Engineer: The target is a BPM/SPOP BACK domain-containing protein from Poales.

Target sequence: MDDGEEAAAVMAQYLLVAADRYGMERLKKVCEDVLFRHVVVATAATSLALAEQHDCPELKDAILRFVTSPARLKAVMASDGYEHLITSFPSIATEILAMLAAQLST

Starting antibody Fv, numbered sequentially along each chain: VH: QVHLQQSGAELMKPGASVKISCKATGYTLSFAYMEWVKQRPGHGLEWLGEIDAEDGDIHYNEKFKGKATFTTDTSSNTAYMQLSSLTSEDSAVYYCSRSDGLYPFAYWGQGTSVTVSS VL: DIVMTQATPSIPVTPGESVSISCRSNKSFLSKLALHRIYWFLQRPGQSPRLLIFRLSERASGVPDRFSGSGSGTAFTLRISRVEAADVGIYFCLQGFYYPHTFGAGTKLELK

Structure prediction before any mutation:
């Protein structure tokens, strides 16, 4: 259920920040994998912001694919973390637009 | 660890339709696209499109839109591709593929050979 | 559509040699988003494709470090050092950013 996925994703978010802060690269990679495996609409914007802030390009690329579904994007834009994401990392909005534009090619 | 098992080879007549299955077993992911790829001798690999098993989001290669139709059955972890109005150009090996977490195209089915004879 | 061109259809090799396989696009990949969706695959005879390189230069699980990927703009390269007999097969590049996603035609690596 989404609640269990959300709780796992939130735990992995906190561990990612700690792993990056203390230079624990193996733990960081484990947290990136866990974050993506448990990504849901409620956590996607926060996880994307963390991926950008903490230099997690593999995770960033994966979450960008998750959020660029039309149905999910609308819900992600309504989520609690979205305003912080676009305010703190405005290039993410440009990247989302580029991915959507790539999907609309004739 | 995920395993993709595709349905067996099909010998078809022109004008018929065929439905290829791709069943995922093993680890369950919350999000993944299933990719469909065509391989003809002399033509290499062609990307047919992708479907999100959870929300049904689909991207077709426009070249194959109307020819290929993607569906999923989440209760059985099975993706399907139907090919309609078969011609000799549809004779190929068809693959399904999906990600493993952060690693796209990590798993491939064994391939399904479709042969369209006159 | 983006055309990915592998100009060399076949490269004969001797075990122990190093080889480079080229893939060129008909449009420049200027953004990291597009570059990070460049992939390389190996298809051995009678087998399904196997992912070797993703995100332009990252090795997939179980792929030896003698495989490396690089490139920018329109030119992408898979380098294989110390080729082994098990490396024979057809190598494909793929771009997975622009729709439709498109493969190169393949470069066959074969023993002399």
């Amino acid at each position: 259920m989404d609640d269990g996925e959300e709780a796992a994703a939130v735990m992995a978010q906190y561990l990612l920040v700690a792993a990056d802060r203390y230079g624990m690269e193996r733990l960081k990679k484990v947290c990136e994998d866990v974050l993506f495996r448990h990504v849901v609409v409620a956590t996607a914007a926060t996880s994307l912001a963390l991926a950008e802030q903490h230099d997690c390009p593999e995770l960033k690329d994966a979450i960008l694919r998750f959020v660029t579904s039309p149905a999910r994007l609308k819900a992600v834009m309504a989520s609690d973390g979205y305003e912080h994401l676009i305010t703190s990392f405005p290039s993410i909005a440009t990247e989302i637009l580029a991915m959507l534009a790539a999907q609309l090619s004739t | 660890q995920v395993h993709l098992q595709q349905s067996g080879a099909e010998l078809m007549k022109p004008g018929a339709s065929v439905k290829i299955s791709c069943k995922a077993t093993g680890y369950t992911l919350s999000f993944a696209y299933m990719e469909w790829v065509k391989q003809r001798p002399g033509h290499g690999l062609e990307w047919l499109g992708e479907i999100d098993a959870e929300d049904g989001d689909i991207h077709y290669n426009e070249k194959f839109k109307g020819k290929a139709t993607f569906t999923t059955d989440t209760s059985s972890n099975t993706a399907y591709m139907q090919l309609s109005s078969l011609t000799s150009e549809d004779s190929a090996v068809y693959y399904c593929s999906r990600s493993d977490g952060l690693y796209p195209f990590a798993y491939w089915g064994q391939g399904t050979s479709v042969t369209v004879s006159s | 559509d983006i055309v990915m061109t592998q100009a060399t259809p076949s490269i004969p090799v001797t075990p122990g040699e190093s080889v480079s396989i080229s893939c060129r696009s008909n449009k420049s990949f200027l953004s990291k988003l597009a570059l990070h969706r460049i992939y390389w695959f190996l298809q051995r005879p009678g087998q399904s494709p196997r992912l070797l390189i993703f995100r332009l230069s990252e090795r997939a699980s179980g792929v030896p470090d003698r495989f490396s990927g690089s490139g920018s703009g329109t030119a992408f390269t898979l380098r294989i050092s110390r080729v082994e007999a098990a490396d024979v097969g057809i190598y494909f590049c793929l771009q997975g950013f622009y729709y439709p996603h498109t493969f190169g035609a393949g470069t066959k690596l074969e023993l002399k």

Analyst: Every complex here is a model, and every binding outcome is a prediction drawn from it, not a measurement.

Engineer: What happens with VH Leu102Phe, VL Arg37Ser and VL Tyr99His?

Analyst: VH Leu102, in CDR-H3, lies against the target's Glu32, Asp33, Phe36, Glu58 and Leu59. VL Arg37 hydrogen-bonds to the target's Asp61 backbone, and VL Tyr99 meets its Ala102, Gln103 and Ser105. This variant is a poorer predicted binder, so the starting design remains the template. VL His99 finds backbone hydrogen bonds, but VL Ser37 makes no lasting contact, VH Phe102 trades Glu32 and Asp33 for Ala62, and VH Glu50 loses its salt bridge to Arg65. These losses may outweigh the gains.

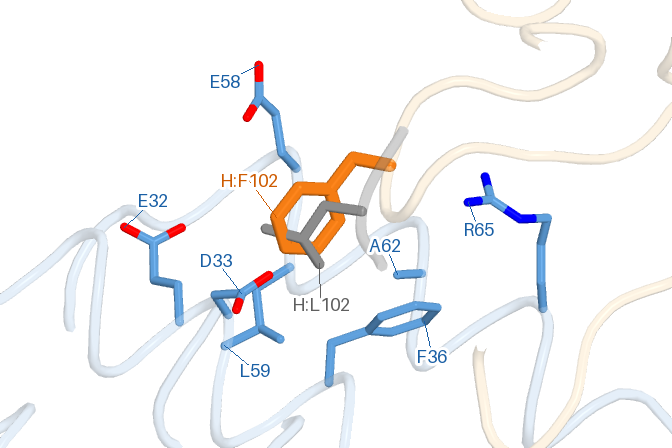
VH Leu102Phe near target Phe36, Leu59 and Ala62, with the old side chain gray, the new one orange and target residues blue. Dashes in these pictures mark polar contacts in a single prediction; some don't hold up in repeat predictions, and the text doesn't count them.

Engineer: And VL Arg55Lys with VL Tyr98Asn?

Analyst: VL Arg55, in CDR-L2, rests on target Pro57 and Glu58 and forms a salt bridge with Asp61. VL Tyr98 grazes Ala102. The pair is expected to hurt badly, and no reliable binding arrangement emerges. Lysine keeps the charge, so arginine's reach and flat tip may matter, though VL Asn98 could also be responsible.

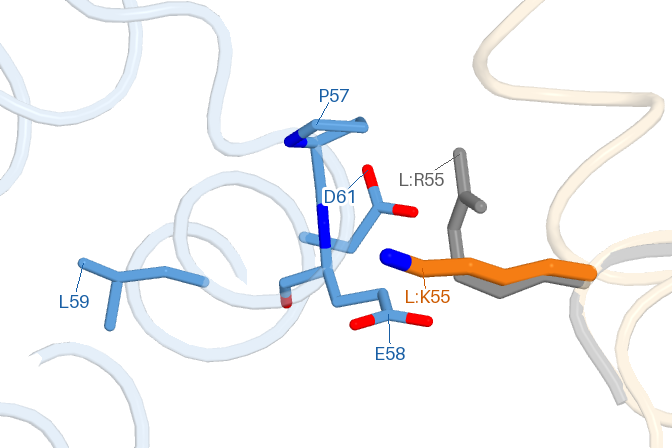
VL Arg55Lys, overlaid on the template's pose, near target Pro57, Glu58 and Asp61.

Engineer: What about VH Tyr27Phe and VH Leu102Tyr?

Analyst: VH Tyr27 leans on target Arg37, while VH Leu102 occupies the patch around Phe36 and Leu59. The edits are predicted to destabilize the complex severely. The model cannot place the antibody with confidence, but a rigid ring may fit that patch poorly.

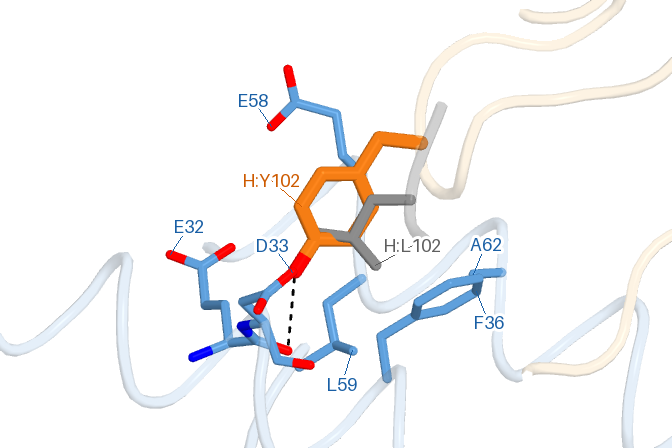
VH Leu102Tyr beside target Asp33, Phe36 and Leu59.

Engineer: Suppose we make VH Leu29Phe and VH Ala53Leu.

Analyst: VH Leu29, in CDR-H1, touches target Arg37, and VH Ala53 has no regular partner. This is a better predicted binder and becomes the template. VH Phe29 reaches both Phe36 and Arg37. VH Leu53 stays clear of the target, but neighboring VH Glu54 gains a salt bridge to Arg72. Either gain could offset the contacts lost by VH Tyr27 and VL Tyr99.

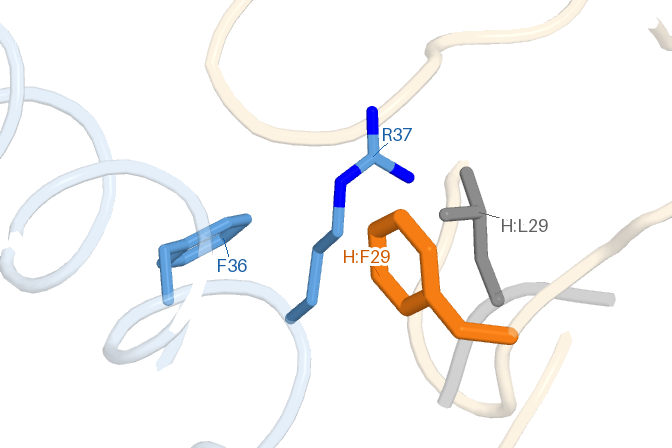
VH Leu29Phe with target Phe36 and Arg37.

Engineer: How do VH Tyr27His, VH Gly101Arg and VL Arg37His fare?

Analyst: VH Tyr27 now lacks a steady contact, VH Gly101 skims target Asp33, Phe36 and Arg37, and VL Arg37 binds the Asp61 backbone. The set is expected to hurt greatly. VH Arg101 pairs with Asp33, but neither histidine engages, VH Asp100 loses its salt bridge to target Arg37, and VH Leu102 slips off Glu32 and Leu59. A long side chain replacing glycine may disturb CDR-H3.

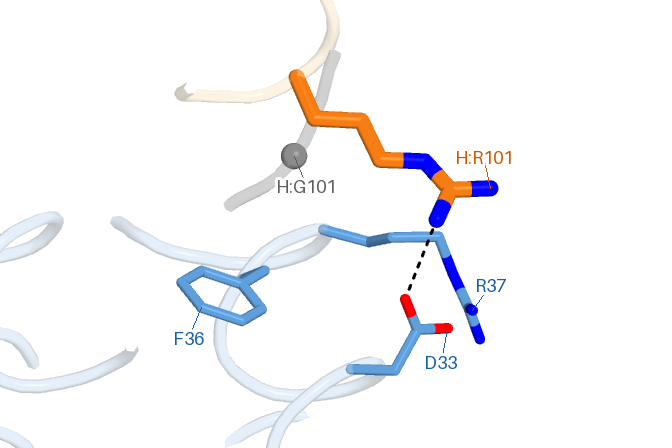
VH Gly101Arg near target Asp33, Phe36 and Arg37.

Engineer: What do VH Leu102Met and VL His36Arg do?

Analyst: VH Leu102 sits in its usual patch, and VL His36, in CDR-L1, just brushes target Asp61. Predicted binding is essentially unchanged, so the template stays. VH Met102 keeps leucine's contacts and adds Ala62. VL Arg36 forms a salt bridge with Asp61 but approaches the positive Lys60, which may cancel the benefit.

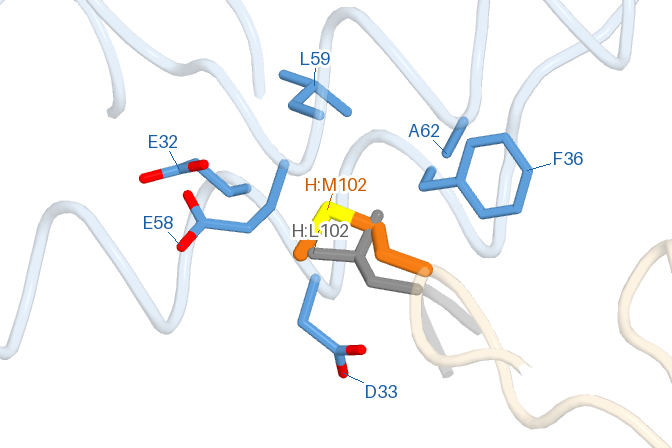
VH Leu102Met among target Phe36, Leu59 and Ala62.

Engineer: Consider VH His59Thr, VH Leu102Ile and VL Phe97Asp.

Analyst: VH His59 lightly touches target Gln103, VH Leu102 lies by Phe36, and VL Phe97, in CDR-L3, covers Met99 and Ala102. The result is a much poorer predicted binder. VH Thr59 disengages, and VH Ile102 loses Glu58 while gaining a backbone hydrogen bond to Asp33. VL Asp97 hardly reaches Ala102, and putting a charge beside that nonpolar surface is a plausible cost.

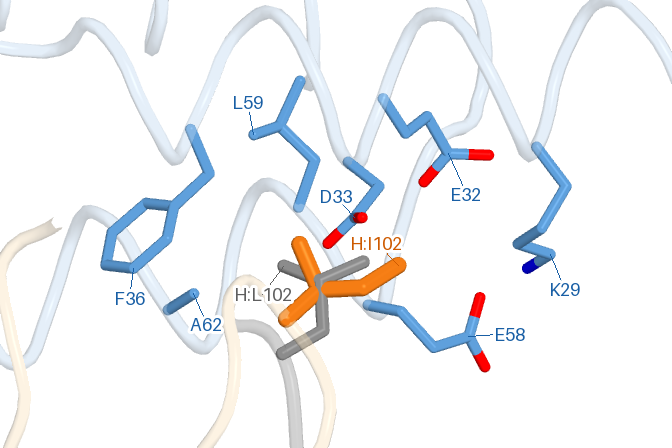
VH Leu102Ile near target Asp33, Phe36 and Glu58.

Engineer: What if VH Phe31Tyr accompanies VH Leu102Met?

Analyst: VH Phe31 nestles against target Phe36, Phe66 and Arg72, and VH Leu102 also touches Phe36. These edits are predicted to stabilize the complex, and both enter the template. VH Tyr31 keeps the same partners, while flexible VH Met102 again extends to Ala62. That may improve the fit, but methionine's earlier pairing was neutral, and the contacts do not reveal what the tyrosine adds.

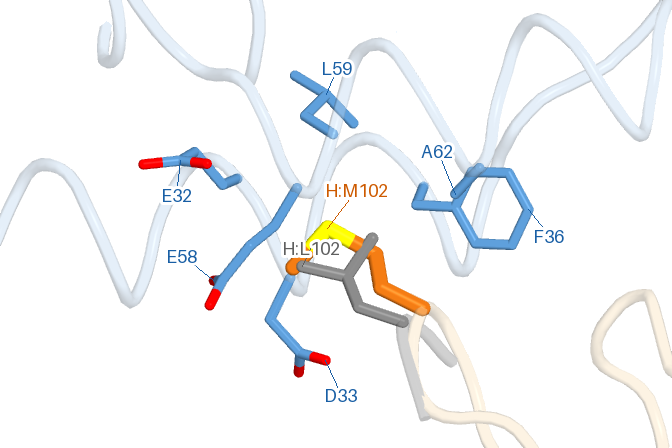
VH Leu102Met with target Glu32, Phe36 and Ala62.

Engineer: And VH Glu50Tyr with VH Gly101Pro?

Analyst: VH Glu50, in CDR-H2, forms a salt bridge with target Arg65, and VH Gly101 sits at the edge of Phe36 and Arg37. The combination is expected to hurt considerably. VH Tyr50 only grazes Arg65. VH Pro101 meets Phe36, but VH Tyr31 leaves it, and VH Glu54 parts from Arg72. Lost charge pairing and a stiffer loop could both contribute.

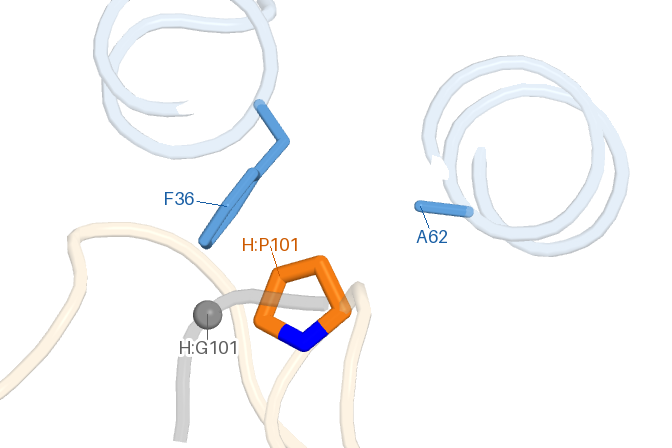
VH Gly101Pro near target Phe36 and Ala62, with the template overlaid on the variant's pose.

Engineer: How about VH Asp52Pro and VH Asp55Leu?

Analyst: Both aspartates form salt bridges with target Arg72, and VH Asp55 also touches Ala71 and hydrogen-bonds to Ser69. This variant is a far poorer predicted binder. VH Leu55 lies against Arg72 with a backbone hydrogen bond, but VH Pro52 scarcely touches it, and VH Glu54 loses its bridge too. New contacts apparently cannot replace the acidic cluster around that arginine.

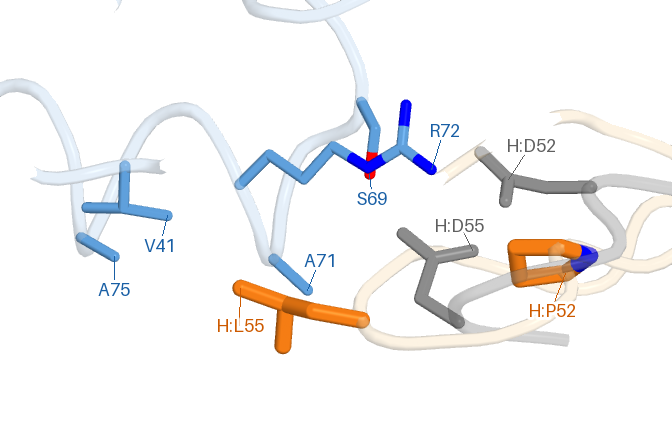
VH Asp55Leu and VH Asp52Pro around target Ser69, Ala71 and Arg72.

Engineer: What comes of VH Tyr27Glu and VL Phe97Ala?

Analyst: VH Tyr27 has no steady partner, whereas VL Phe97 rests on target Met99 and Ala102. The pair is predicted to destabilize the complex strongly. Neither new residue holds the target, and the antibody shifts, with VH Tyr31 leaving Phe36. The missing ring is the likelier cause, since it alone made direct contact.

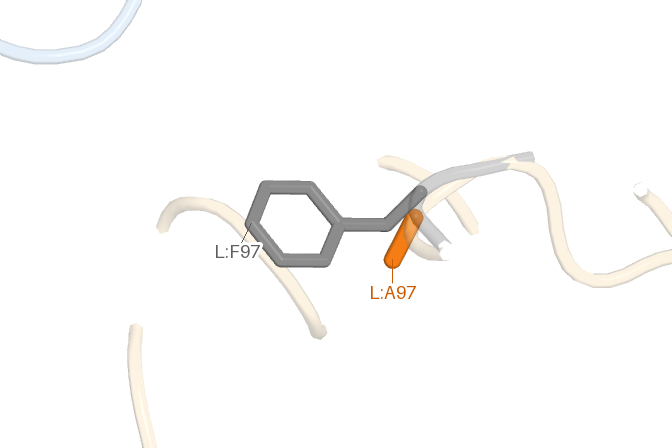
VL Phe97Ala, with the template overlaid on the variant's pose and no target residue near enough to draw.

Engineer: Take VL His36Arg, VL Arg37Tyr and VL Tyr99Asn together.

Analyst: In this template, VL His36 hydrogen-bonds to target Asp61, VL Arg37 binds its backbone, and VL Tyr99 touches Gln103. The trio is expected to help, and it makes the new template. VL Arg36 bridges Asp61 and Glu95, though Lys60 remains close, and VL Tyr37 brushes Asp61 and Met99. VL Asn99 keeps Gln103 and adds a backbone-to-backbone hydrogen bond with Ala102. The bridge to Glu95, absent with the earlier VL Arg36, may contribute, but no edit is isolated.

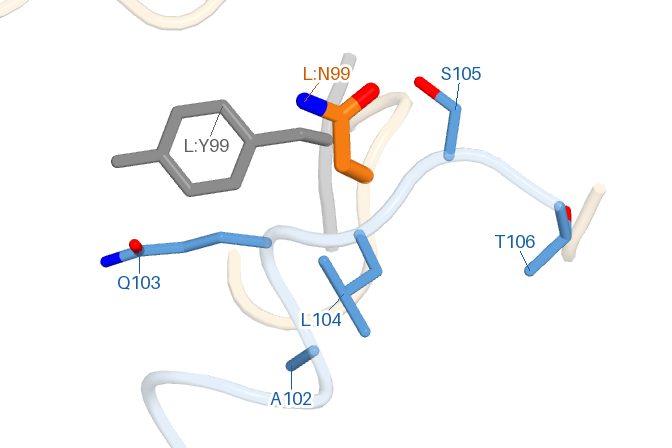
VL Tyr99Asn beside target Ala102, Gln103 and Ser105.

Engineer: What about VH Tyr33Trp, VH Met102Trp and VL Phe97Asp?

Analyst: VH Tyr33 lies against target Arg65, VH Met102 fills the Phe36 patch, and VL Phe97 now spans Ala98, Met99 and Ala102. This is a much poorer predicted binder, with no trustworthy placement. The tryptophans may crowd the interface while aspartate removes nonpolar packing.

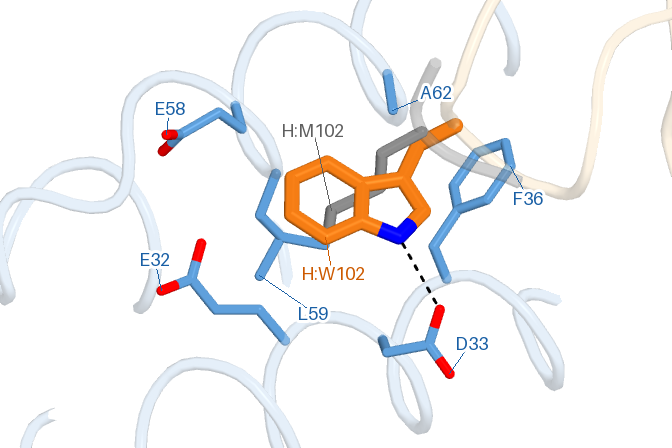
VH Met102Trp near target Phe36, Leu59 and Ala62.

Engineer: And VH Phe29Tyr with VL Arg55Thr?

Analyst: VH Phe29 leans on target Arg37, and VL Arg55 covers Pro57 and Glu58 while pairing with Asp61. The edits are expected to hurt substantially. VH Tyr29 and VL Thr55 make only glancing contacts, and that salt bridge disappears. Threonine is probably too short, and it offers the acids no countercharge.

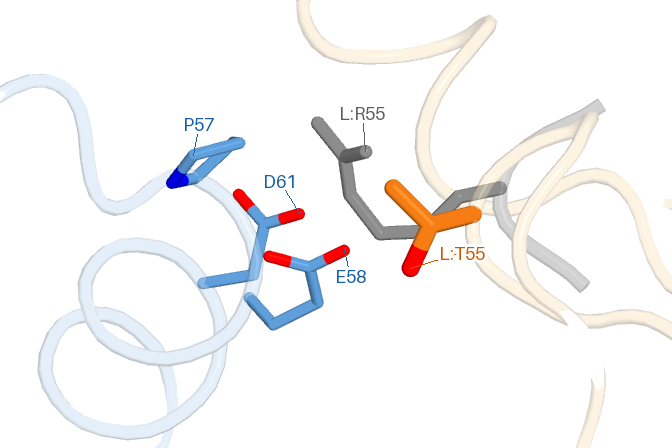
VL Arg55Thr with target Pro57, Glu58 and Asp61.

Engineer: How do VL Phe54Pro and VL Arg55Glu turn out?

Analyst: VL Phe54, a framework residue, touches target Glu58, beside VL Arg55 and its bridge to Asp61. The pair is predicted to destabilize the complex greatly, leaving no convincing pose. Glutamate likely repels both target acids, and proline may distort the backbone.

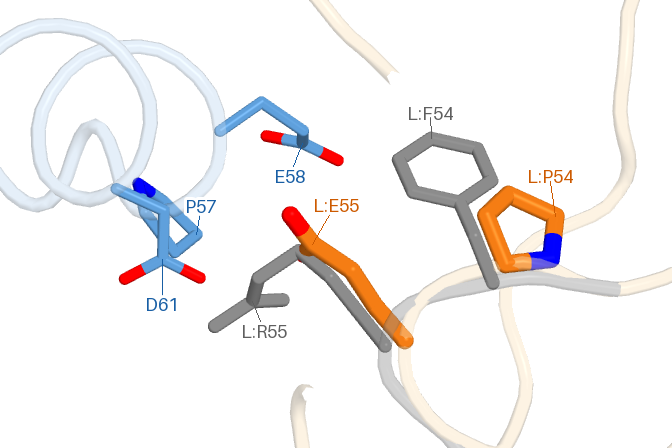
VL Arg55Glu and VL Phe54Pro, overlaid on the template's pose, near target Pro57, Glu58 and Asp61.

Engineer: Which design is best overall?

Analyst: The template carrying VH Leu29Phe, Phe31Tyr, Ala53Leu and Leu102Met with VL His36Arg, Arg37Tyr and Tyr99Asn. It is a far better predicted binder than the start, with a confidently modeled interface.

Final sequence: VH: QVHLQQSGAELMKPGASVKISCKATGYTFSYAYMEWVKQRPGHGLEWLGEIDLEDGDIHYNEKFKGKATFTTDTSSNTAYMQLSSLTSEDSAVYYCSRSDGMYPFAYWGQGTSVTVSS VL: DIVMTQATPSIPVTPGESVSISCRSNKSFLSKLALRYIYWFLQRPGQSPRLLIFRLSERASGVPDRFSGSGSGTAFTLRISRVEAADVGIYFCLQGFYNPHTFGAGTKLELK

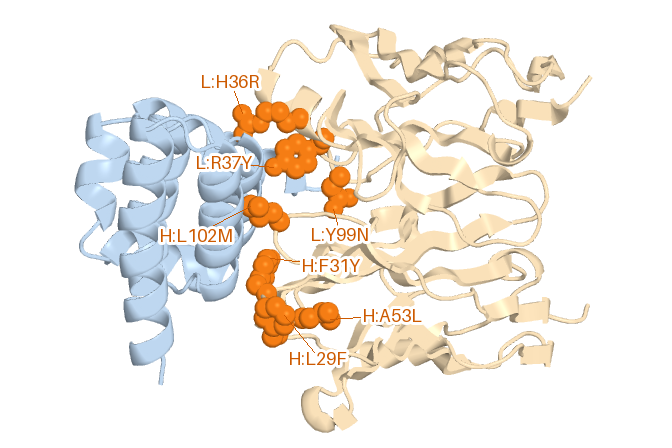
The final complex, with the target pale blue, the binder pale orange and side chains that differ from the start as orange spheres.

Engineer: What does this target want from a binder?

Analyst: The predictions favor matched charges around well-fitted nonpolar contacts, though edits always came in groups, so individual preferences are inferred. Acids at VH 52, 54 and 55 suit target Arg72, and VH Glu50 suits Arg65. Arginines at VL 36 and 55 suit target Asp61, with VL Arg36 also reaching Glu95.

Aromatic rings are favored at VH 29, 31 and 33, against target Arg37, Phe36, Phe66 and Arg65, and at VL 97, over Ala98, Met99 and Ala102. VH 102 does best with methionine or leucine beside target Phe36 and Leu59, and VL Asn99 offers a backbone hydrogen bond to Ala102.

The predictions argue against rings or isoleucine at VH 102, arginine or proline at VH Gly101, removing the CDR-H2 acids, shrinking or charging VL Phe97, and replacing VL Arg55, even with lysine.